# A helical minibinder on a Thermoanaerobaculum thioesterase domain

The surface this binder covers consists of a helix and the loops beside it, on a thioesterase domain-containing protein from Thermoanaerobaculum. Charged and hydrophobic side chains lie close together there, and the 78-residue minibinder meets them with its third and fourth helices.

Target sequence: MMRSLPYQPWCPVCGDPNTNPKALGLRFALDEATGTVFGSVRFQAGQLGYAGRVHGGVVAMVLDEAMAWACAFRARSFCTTGELKLKLKAAVPPDQALTVKAWVEEARGPYLRARGELVSAENALLVTASGTFAAMPREESLNLRRFLRFQPQDLDVLTGLPFGEQSPDACQ

Starting binder: NDEEAEDAAKVRFLERLLENEEFLRKIMDPEQYKWFREDARFTIKLLRSDDPEDRKEGRRLYRDVLRQLRYYIKKHLQ

Co-folded model of the target and the binder:
């Protein structure tokens, strides 16, 4: 089942443009069956490097975030990036809807390896990414979750459950 | 005061819940059970803290723990 993921208001990738005017405003979703993260992004003039080409660092930021979401779901804890490697196979165009895809390749203890891809509307592979990630302690992740913004039914990666399905607390 | 009494009642409920290991294991798989116990224990820790900000977060986490519990119970009964 595909479920939307929450966002962090200040994040340059998934943030809210009303809070961070430079945020891409990208919203990710996760396939619960495979743990694969998907997103759609359209880059604009503010994200160019050379004329007509999206800056490689902007692409890296997008793929890093997508891989981090995949890792967070696999680990049930937020993760920090250790290493990030990109292979830019073709120029990344602005003003076109591109597909972001990311997944965990391997997990061992708190350490994860993930992959990411950026694909054109014509299914051409533009960029591949790989990264290493470390899951932070669960208590730290629970403290950080309070800064996330959830829509109804968004996936809570720390529990693997949809957010907001519970009735009011009956223990009052 | 009333808030302290309510926090203490929440702690007692969670402690009793965690003691009923057989029940929890029946409605959760091993990984779910592991994370649920960690969340419940951390909630107790925060609710017992001398720091008001910790207690406030403990009350938020308490609602999350109950949300998880209700979800697992509902799934088990279907």
């Amino acid at each position: 089942m595909m479920r939307s993921l929450p966002y962090q208001p200040w994040c340059p990738v998934c943030g809210d443009p009303n809070t961070n005017p430079k945020a891409l405003g990208l919203r990710f979703a996760l396939d619960e069956a495979t743990g694969t993260v998907f997103g759609s992004v359209r880059f604009q003039a503010g994200q160019l490097g050379y004329a007509g080409r999206v800056h490689g660092g902007v692409v890296a930021m997008v793929l890093d975030e997508a891989m981090a979401w995949a890792c967070a779901f696999r680990a049930r804890s937020f993760c920090t990036t250790g290493e990030l490697k990109l292979k830019l196979k073709a120029a990344v165009p602005p003003d076109q809807a591109l597909t972001v895809k990311a997944w965990v390749e391997e997990a061992r203890g708190p350490y994860l390896r993930a992959r990411g891809e950026l694909v054109s509307a014509e299914n051409a592979l533009l960029v591949t990414a790989s990264g290493t990630f470390a899951a932070m302690p669960r208590e730290e992740s629970l403290n950080l979750r309070r800064f996330l913004r959830f829509q109804p039914q968004d996936l809570d990666v720390l529990t693997g459950l949809p957010f907001g399905e519970q009735s009011p607390d009956a223990c009052q | 005061n009333d808030e302290e009494a309510e926090d203490a009642a929440k702690v007692r409920f969670l402690e009793r819940l965690l003691e009923n290991e057989e029940f929890l294991r029946k409605i959760m798989d091993p990984e779910q059970y592991k994370w649920f116990r960690e969340d419940a224990r951390f909630t107790i820790k925060l609710l017992r803290s001398d720091d008001p900000e910790d207690r406030k977060e403990g009350r938020r986490l308490y609602r999350d723990v109950l949300r998880q519990l209700r979800y697992y119970i509902k799934k088990h009964l279907q």

At the start, the binder's D39, K45, E57 and D64 form salt bridges with the target's R138, E139, R146 and R145, respectively. The binder's F42 rests on the target's E139 and L142, while its Q68 and Y71 lie against the loop carrying T159 and L161.

All structures and outcomes here are computed, and none comes from an experiment. Each trial edits the parent, meaning the best binder so far, and is judged against it.

## The flanks at R138 and T159

Trial 1 makes W35N in helix 3, where the tryptophan lies against the target's R76 and R138. With this edit, predicted binding goes up. Asparagine keeps the contact with R138 and gives up R76, which suggests that a small polar group suits this charged spot better than a bulky ring. W35N is carried forward.

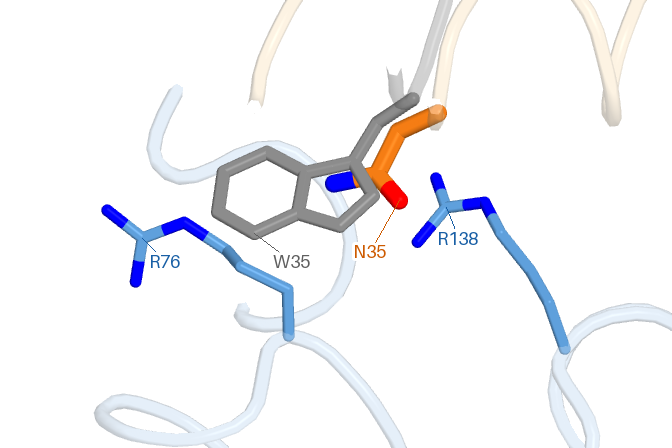
W35N beside the target's R76 and R138, with the old side chain gray, the new one orange and target residues blue. Throughout, dashed lines are the polar contacts of just the one model drawn; a bond that most other predictions lack is treated as absent in the text.

Trial 2 pairs R63Y with Q68K in helix 4. R63 has no steady partner, and Q68 touches the target's T159. Checked in silico, the pair looks like a large downgrade. No reliable binding arrangement emerges. A lysine charge may sit poorly beside T159 and L161, but the tyrosine could also be responsible. The parent stays.

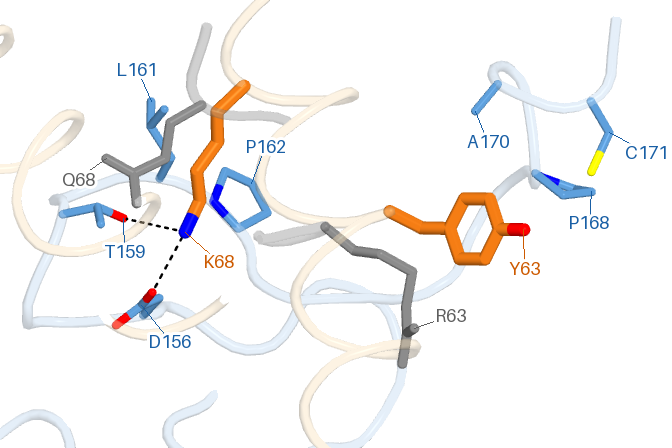
R63Y and Q68K, with target residues including D156, T159, L161 and P162.

Trial 3 combines Q68L and Y71H, replacing side chains that touch the target's T159 and L161, respectively. The predicted effect on binding is about nil. Leucine only grazes T159 and L161, histidine keeps the L161 contact, and the binder's D54 gains a salt bridge to the target's R146. The edits may each be tolerated or may offset one another. Neither is kept.

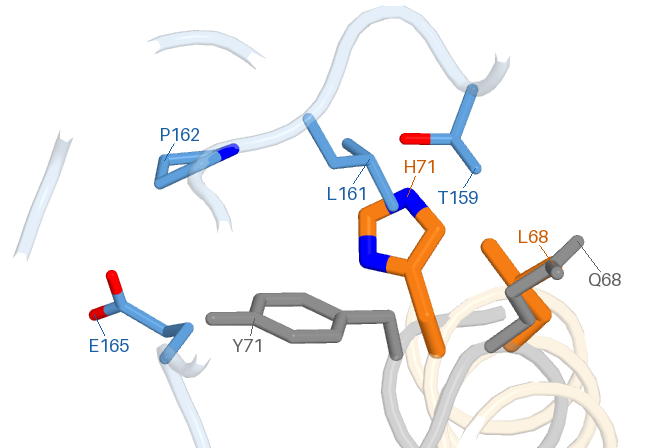
Q68L and Y71H near the target's T159, L161, P162 and E165.

## The face of helix 4

Trial 4 makes E4A and D64V. E4, in helix 1, has no steady target contact. D64 forms a salt bridge with the target's R145 but also sits near the like charge of its D156. With these edits, predicted binding rises sharply.

The binder shifts, and V64 settles against the target's F163. The binder's R60 now lies along F163 and E165, and its D54 pairs with R146. Trading a conflicted charge for hydrophobic contact with an aromatic ring plausibly explains the gain, although D64V is not tested apart from E4A, which still touches nothing. Both edits enter the parent.

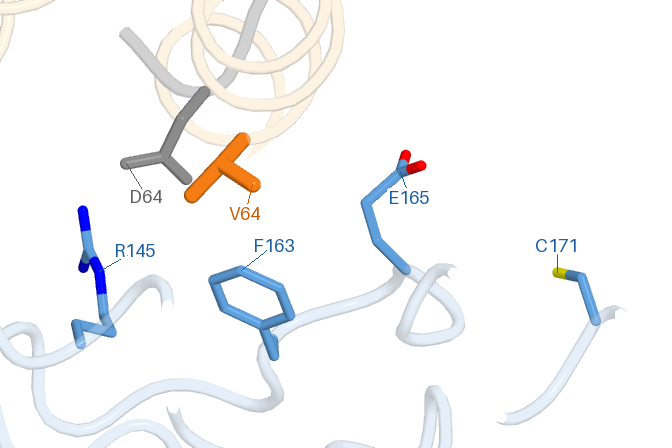
D64V among the target's R145, F163, E165 and C171.

Trial 5 joins L61I to R63A. In the current parent, L61 touches the target's F163, and R63 lies against E165 and forms a salt bridge with it. The computed result is a large downgrade, without a dependable placement on the target. Alanine cannot pair with E165, and isoleucine branches closer to the backbone than leucine, which could spoil the fit to F163. Neither edit is kept.

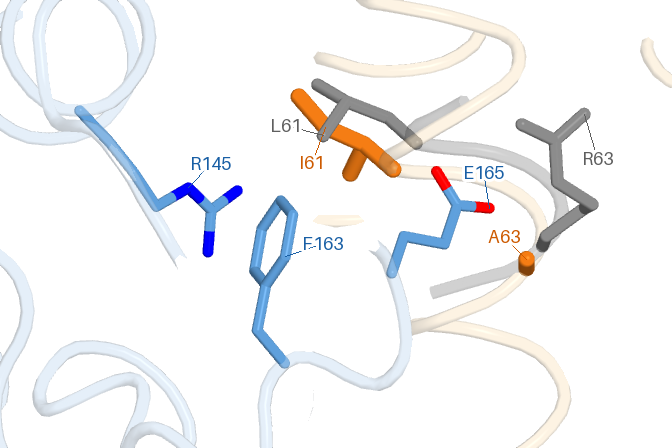
L61I and R63A with the target's R145, F163 and E165.

Trial 6 makes D54E and R67A. D54 pairs with the target's R146. R67 lies along G164 and E165, forms a salt bridge with E165 and hydrogen-bonds to the backbone of F163 and G164. The pair is predicted to be strongly unfavorable.

E54 finds no steady partner, and the binder moves so that its A67 and Q68 meet the target's Q166, while its R60 leaves F163 and E165. Arginine can grip both a carboxylate and backbone carbonyls, so losing it probably loosens the hold on this loop. The lost R146 bridge may add to the cost. The parent stands.

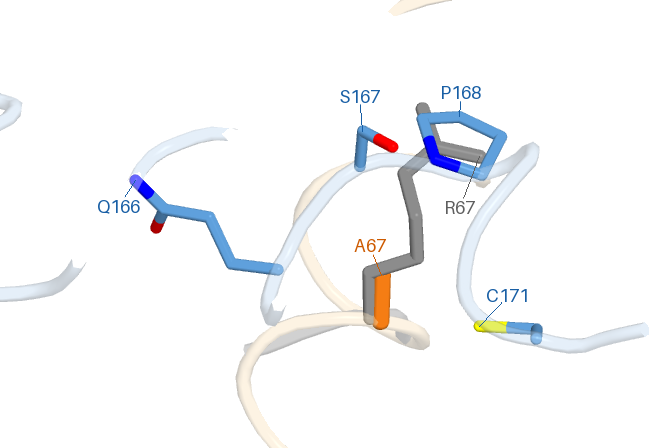
R67A near the target's Q166, S167, P168 and C171, with the old binder laid onto the new pose.

Trial 7 combines D54T and R60Q. D54 is the salt-bridge partner of the target's R146, and R60 rests on F163 and E165. If both are changed, predicted binding falls steeply. The model cannot place the variant with confidence. Each edit removes a charge facing an opposite charge on the target, so either could contribute. Both are dropped.

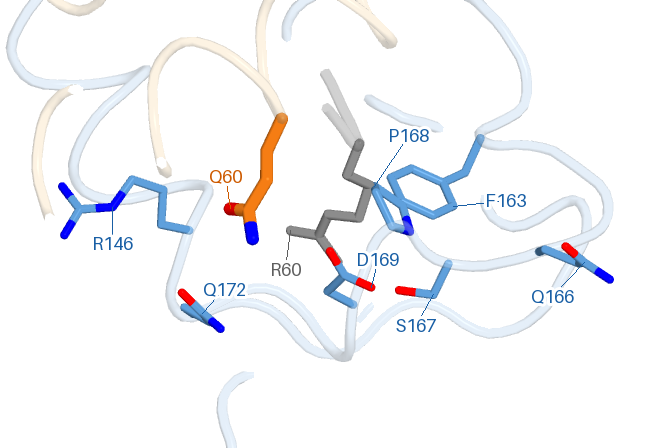
R60Q with target residues including R146, F163, Q166 and P168.

## Around R138 and the L161 to E165 loop

Trial 8 makes N35L and R63Q. N35 touches the target's R138, and R63 pairs with its E165. In silico, this looks like a major step down, and the binding arrangement becomes uncertain. Leucine brings a nonpolar group to a charged site, while glutamine cannot form the E165 salt bridge. Their shares of the loss are unknown, and the parent is unchanged.

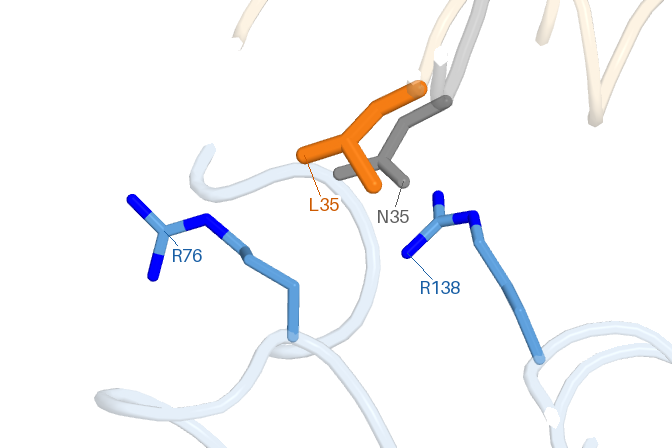
N35L beside the target's R76 and R138.

Trial 9 pairs N35Q, at the contact with the target's R138, with Q68E, where glutamine touches T159 and L161. The prediction is strongly unfavorable, and no trustworthy complex results. Glutamate resembles glutamine in shape, but its charge may be costly to shield from water against L161. The longer amide at position 35 could matter too. Neither edit is carried forward.

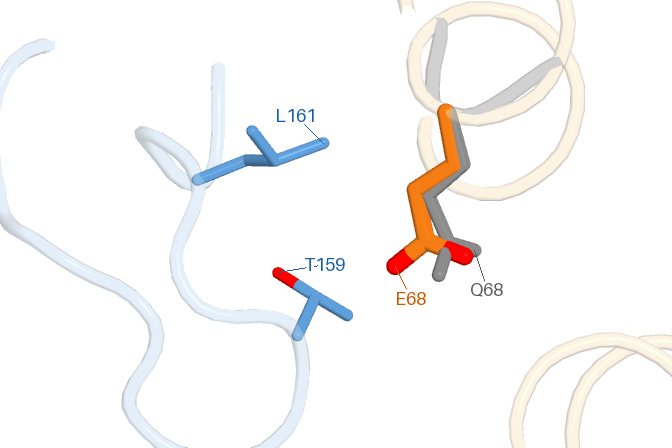
Q68E near the target's T159 and L161, with the variant laid onto the earlier design's pose.

Trial 10 makes R60K and Y71H. R60 lies on the target's F163 and E165, and Y71 on L161. With these edits, modelled binding drops sharply.

The binder shifts and K60 only brushes the target's D169. The binder's L61 loses F163 and its R63 loses E165, though H71 still touches L161. Since Y71H was part of a neutral pair on an earlier parent, suspicion falls more on R60K. Lysine keeps the charge but lacks arginine's flat guanidinium group, which may be what fits here. The parent is retained.

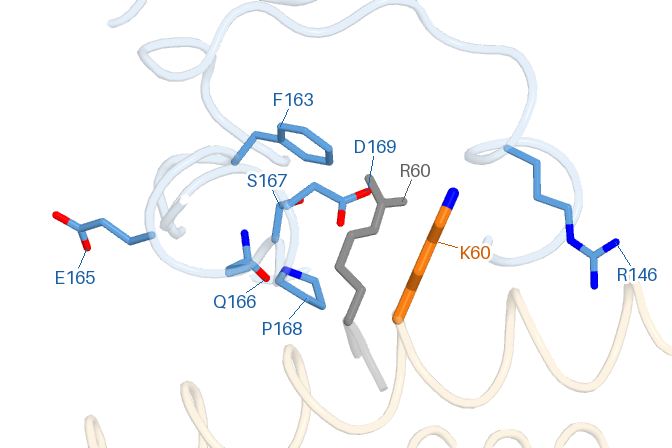
R60K with target residues including F163, E165 and D169.

Trial 11 tries R60N and Y71M, again replacing the contacts with the target's F163 and E165 and with its L161. The computed outcome is a large downgrade. N60 merely skims the target's P168, and M71 has no steady contact. The binder's L61 and R63 lose their loop partners, and its R67 loses the hydrogen bond to G164. These losses suggest that the loop contacts support one another. Both edits are discarded.

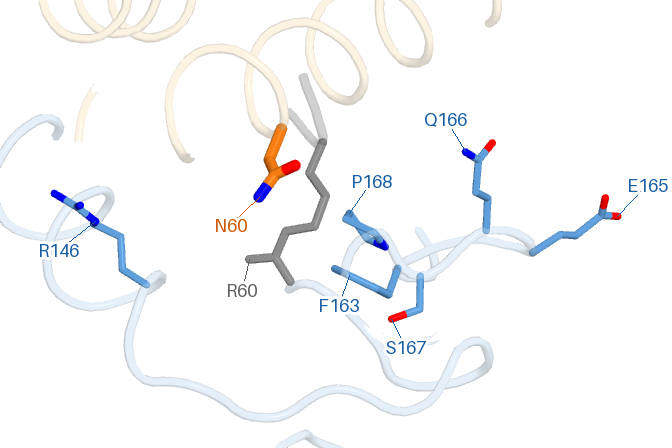
R60N with target residues including F163, E165 and P168.

## The target helix and its neighboring loop

Trial 12 makes N35W and D54E, at the contact with the target's R138 and the salt bridge to its R146. The pair is predicted to be highly unfavorable, leaving the binder without a well-defined position. Restoring tryptophan undoes the edit favored in trial 1. Glutamate keeps the charge at position 54, but its extra length may misplace it, as trial 6 also suggests. The parent stays.

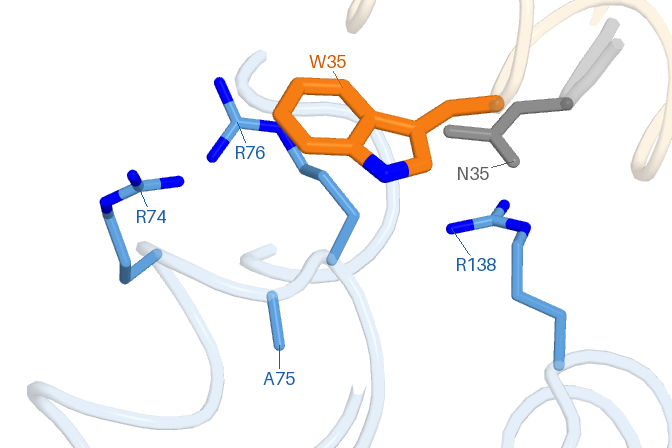
N35W near the target's R74, A75, R76 and R138.

Trial 13 combines E31D and D39N in helix 3. E31 makes only marginal contact with the target's A75, and D39 forms a salt bridge with R138. With both edits, predicted binding goes far down, and no convincing complex forms. Neutralizing the partner of R138 is the more obvious cause, though aspartate at position 31 could also weaken the helix. Neither is kept.

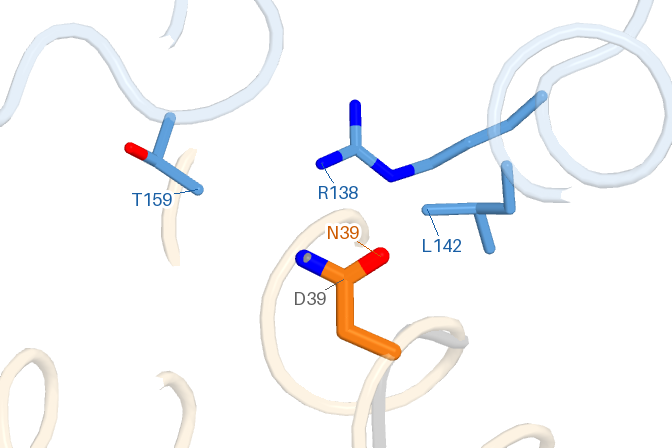
D39N with the target's R138, L142 and T159, the variant laid onto the earlier design's pose.

Trial 14 makes R60Y and L61I. Both original side chains touch the target's F163, and R60 also reaches E165. Checked computationally, the pair looks like a severe downgrade, with no reliable docking. Tyrosine offers a flat surface but no positive charge, so position 60 may need both. L61I also appeared in trial 5 and could contribute to the loss. The parent holds.

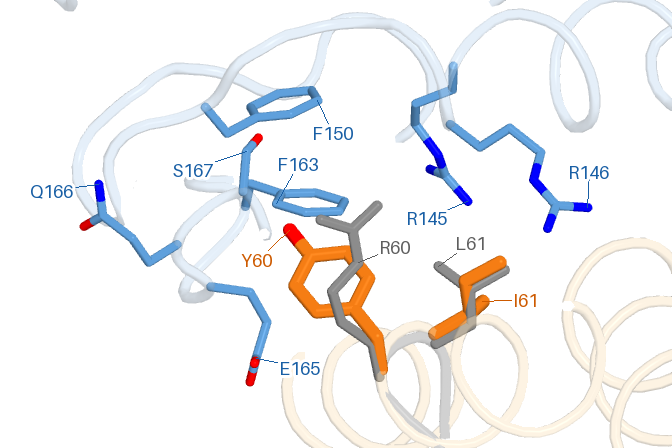
R60Y and L61I with target residues including R145, F163 and E165, the variant laid onto the earlier design's pose.

Trial 15 pairs F42W with R67H. F42 sits against the target's E139, L142 and N143, while R67 binds the loop from F163 to E165. The modelled effect is strongly unfavorable, and the variant's placement is unresolved. Tryptophan may crowd the target helix, and histidine, shorter than arginine and mostly neutral, is unlikely to reproduce its hold on the loop. Both are set aside.

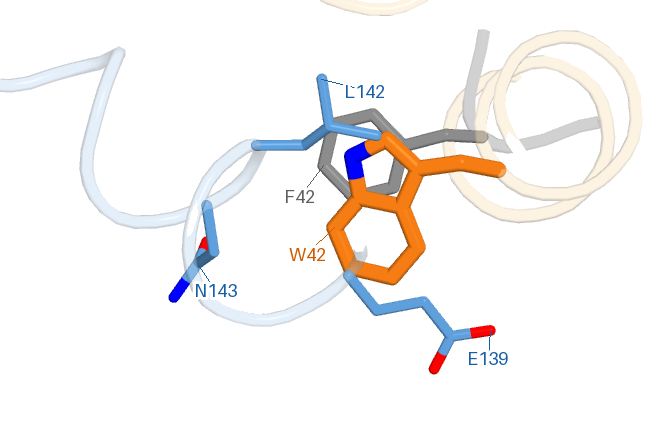
F42W against the target's E139, L142 and N143.

Trial 16 makes E53A and Q68V. E53 just grazes the target's R146, and Q68 touches T159 and L161. With these edits, predicted binding goes up.

The backbone of A53 hydrogen-bonds to R146, V68 keeps the contacts with T159 and L161, and the binder's D39 gains contact with L142. A compact hydrophobic side chain plausibly suits the threonine methyl and the leucine, while alanine may let R146 approach the backbone. The credit cannot be divided, and both edits join the parent.

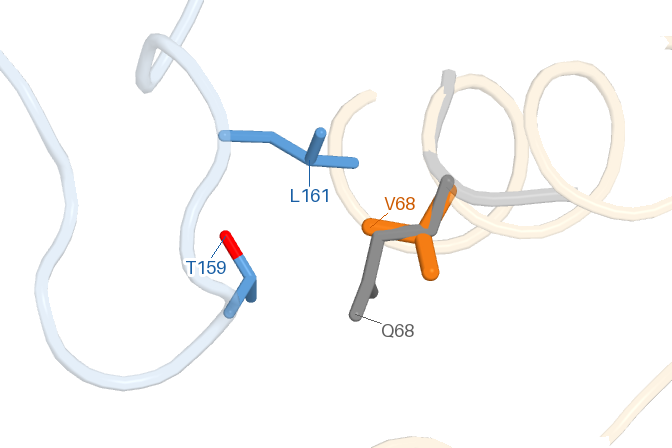
Q68V beside the target's T159 and L161.

Trial 17 combines E57Q and V68T. E57 lies against the target's R146, and V68 against T159 and L161. In silico, the pair looks like a large downgrade.

The binder shifts. Q57 still touches R146, but the binder's A53 and D54 lose their bonds to it, and its R60 leaves F163. T68 touches only L161. Both edits nearly preserve shape, which points to chemistry: less negative charge around R146, a hydroxyl in place of a methyl at position 68, or both. Neither is kept.

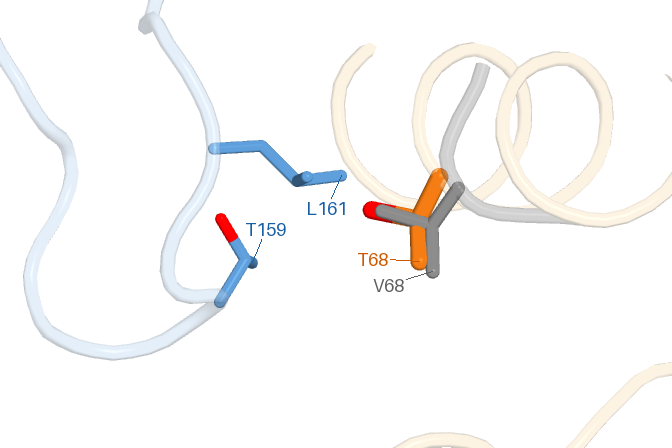
V68T beside the target's T159 and L161.

Trial 18 makes F42I alone, replacing the ring that lies on the target's E139, L142 and N143. The prediction is strongly unfavorable. Isoleucine keeps E139 and L142 but loses N143. The binder's A53 and D54 let go of R146, and its R60 leaves E165 and sits near the like charge of R145. The broad ring probably helps seat the whole binder in a way that a smaller, branched side chain cannot. The parent keeps F42.

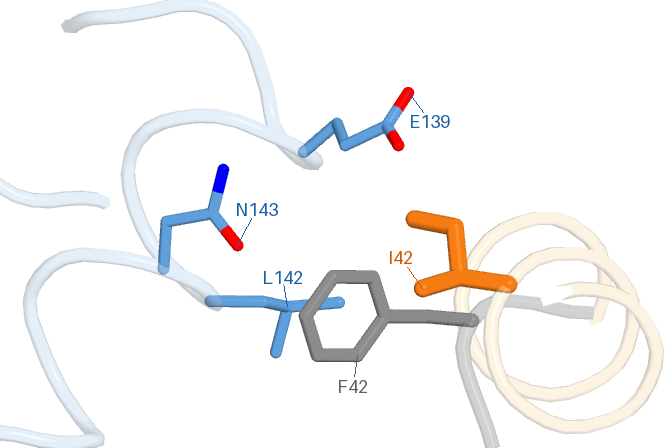
F42I against the target's E139, L142 and N143.

## The assembled interface

The best design is the one from trial 16, carrying E4A, W35N, E53A, D64V and Q68V. It is predicted to bind far better than the starting binder, with a confidently modelled interface.

Final binder: NDEAAEDAAKVRFLERLLENEEFLRKIMDPEQYKNFREDARFTIKLLRSDDPADRKEGRRLYRVVLRVLRYYIKKHLQ

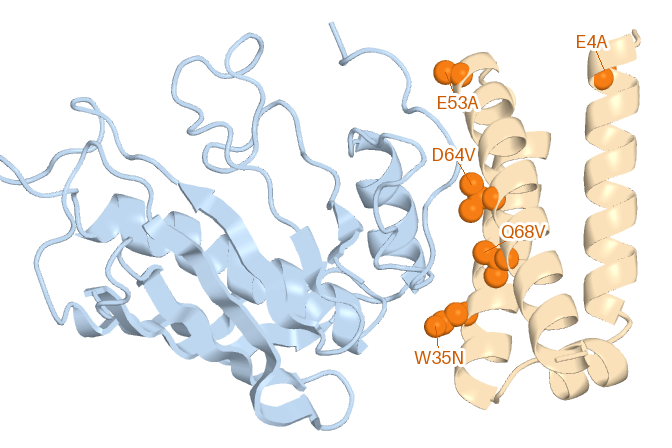
The whole final complex, with the target pale blue, the binder pale orange and the side chains that differ from the start as orange spheres.

Along the target helix, the predictions favor phenylalanine at binder position 42, flanked by complementary charges: D39 for the target's R138, K45 for E139, and D54 and E57 around R146. They prefer asparagine to tryptophan at position 35, and a small residue at 53 accompanies a backbone hydrogen bond to R146.

On the target loop, they favor hydrophobic side chains, with the binder's L61 and V64 against F163, V68 against T159 and L161, and Y71 against L161. Arginines at binder positions 60, 63 and 67 gather around the target's E165, with R67 also holding the loop backbone.

The predictions argue against an acid at position 64, a charge at 68, a change of size at 42 or 54, and replacement of those arginines, even by lysine at 60. Only the preferences for N35 over tryptophan and F42 over isoleucine rest on single edits. The others are inferred from paired edits and modelled contacts.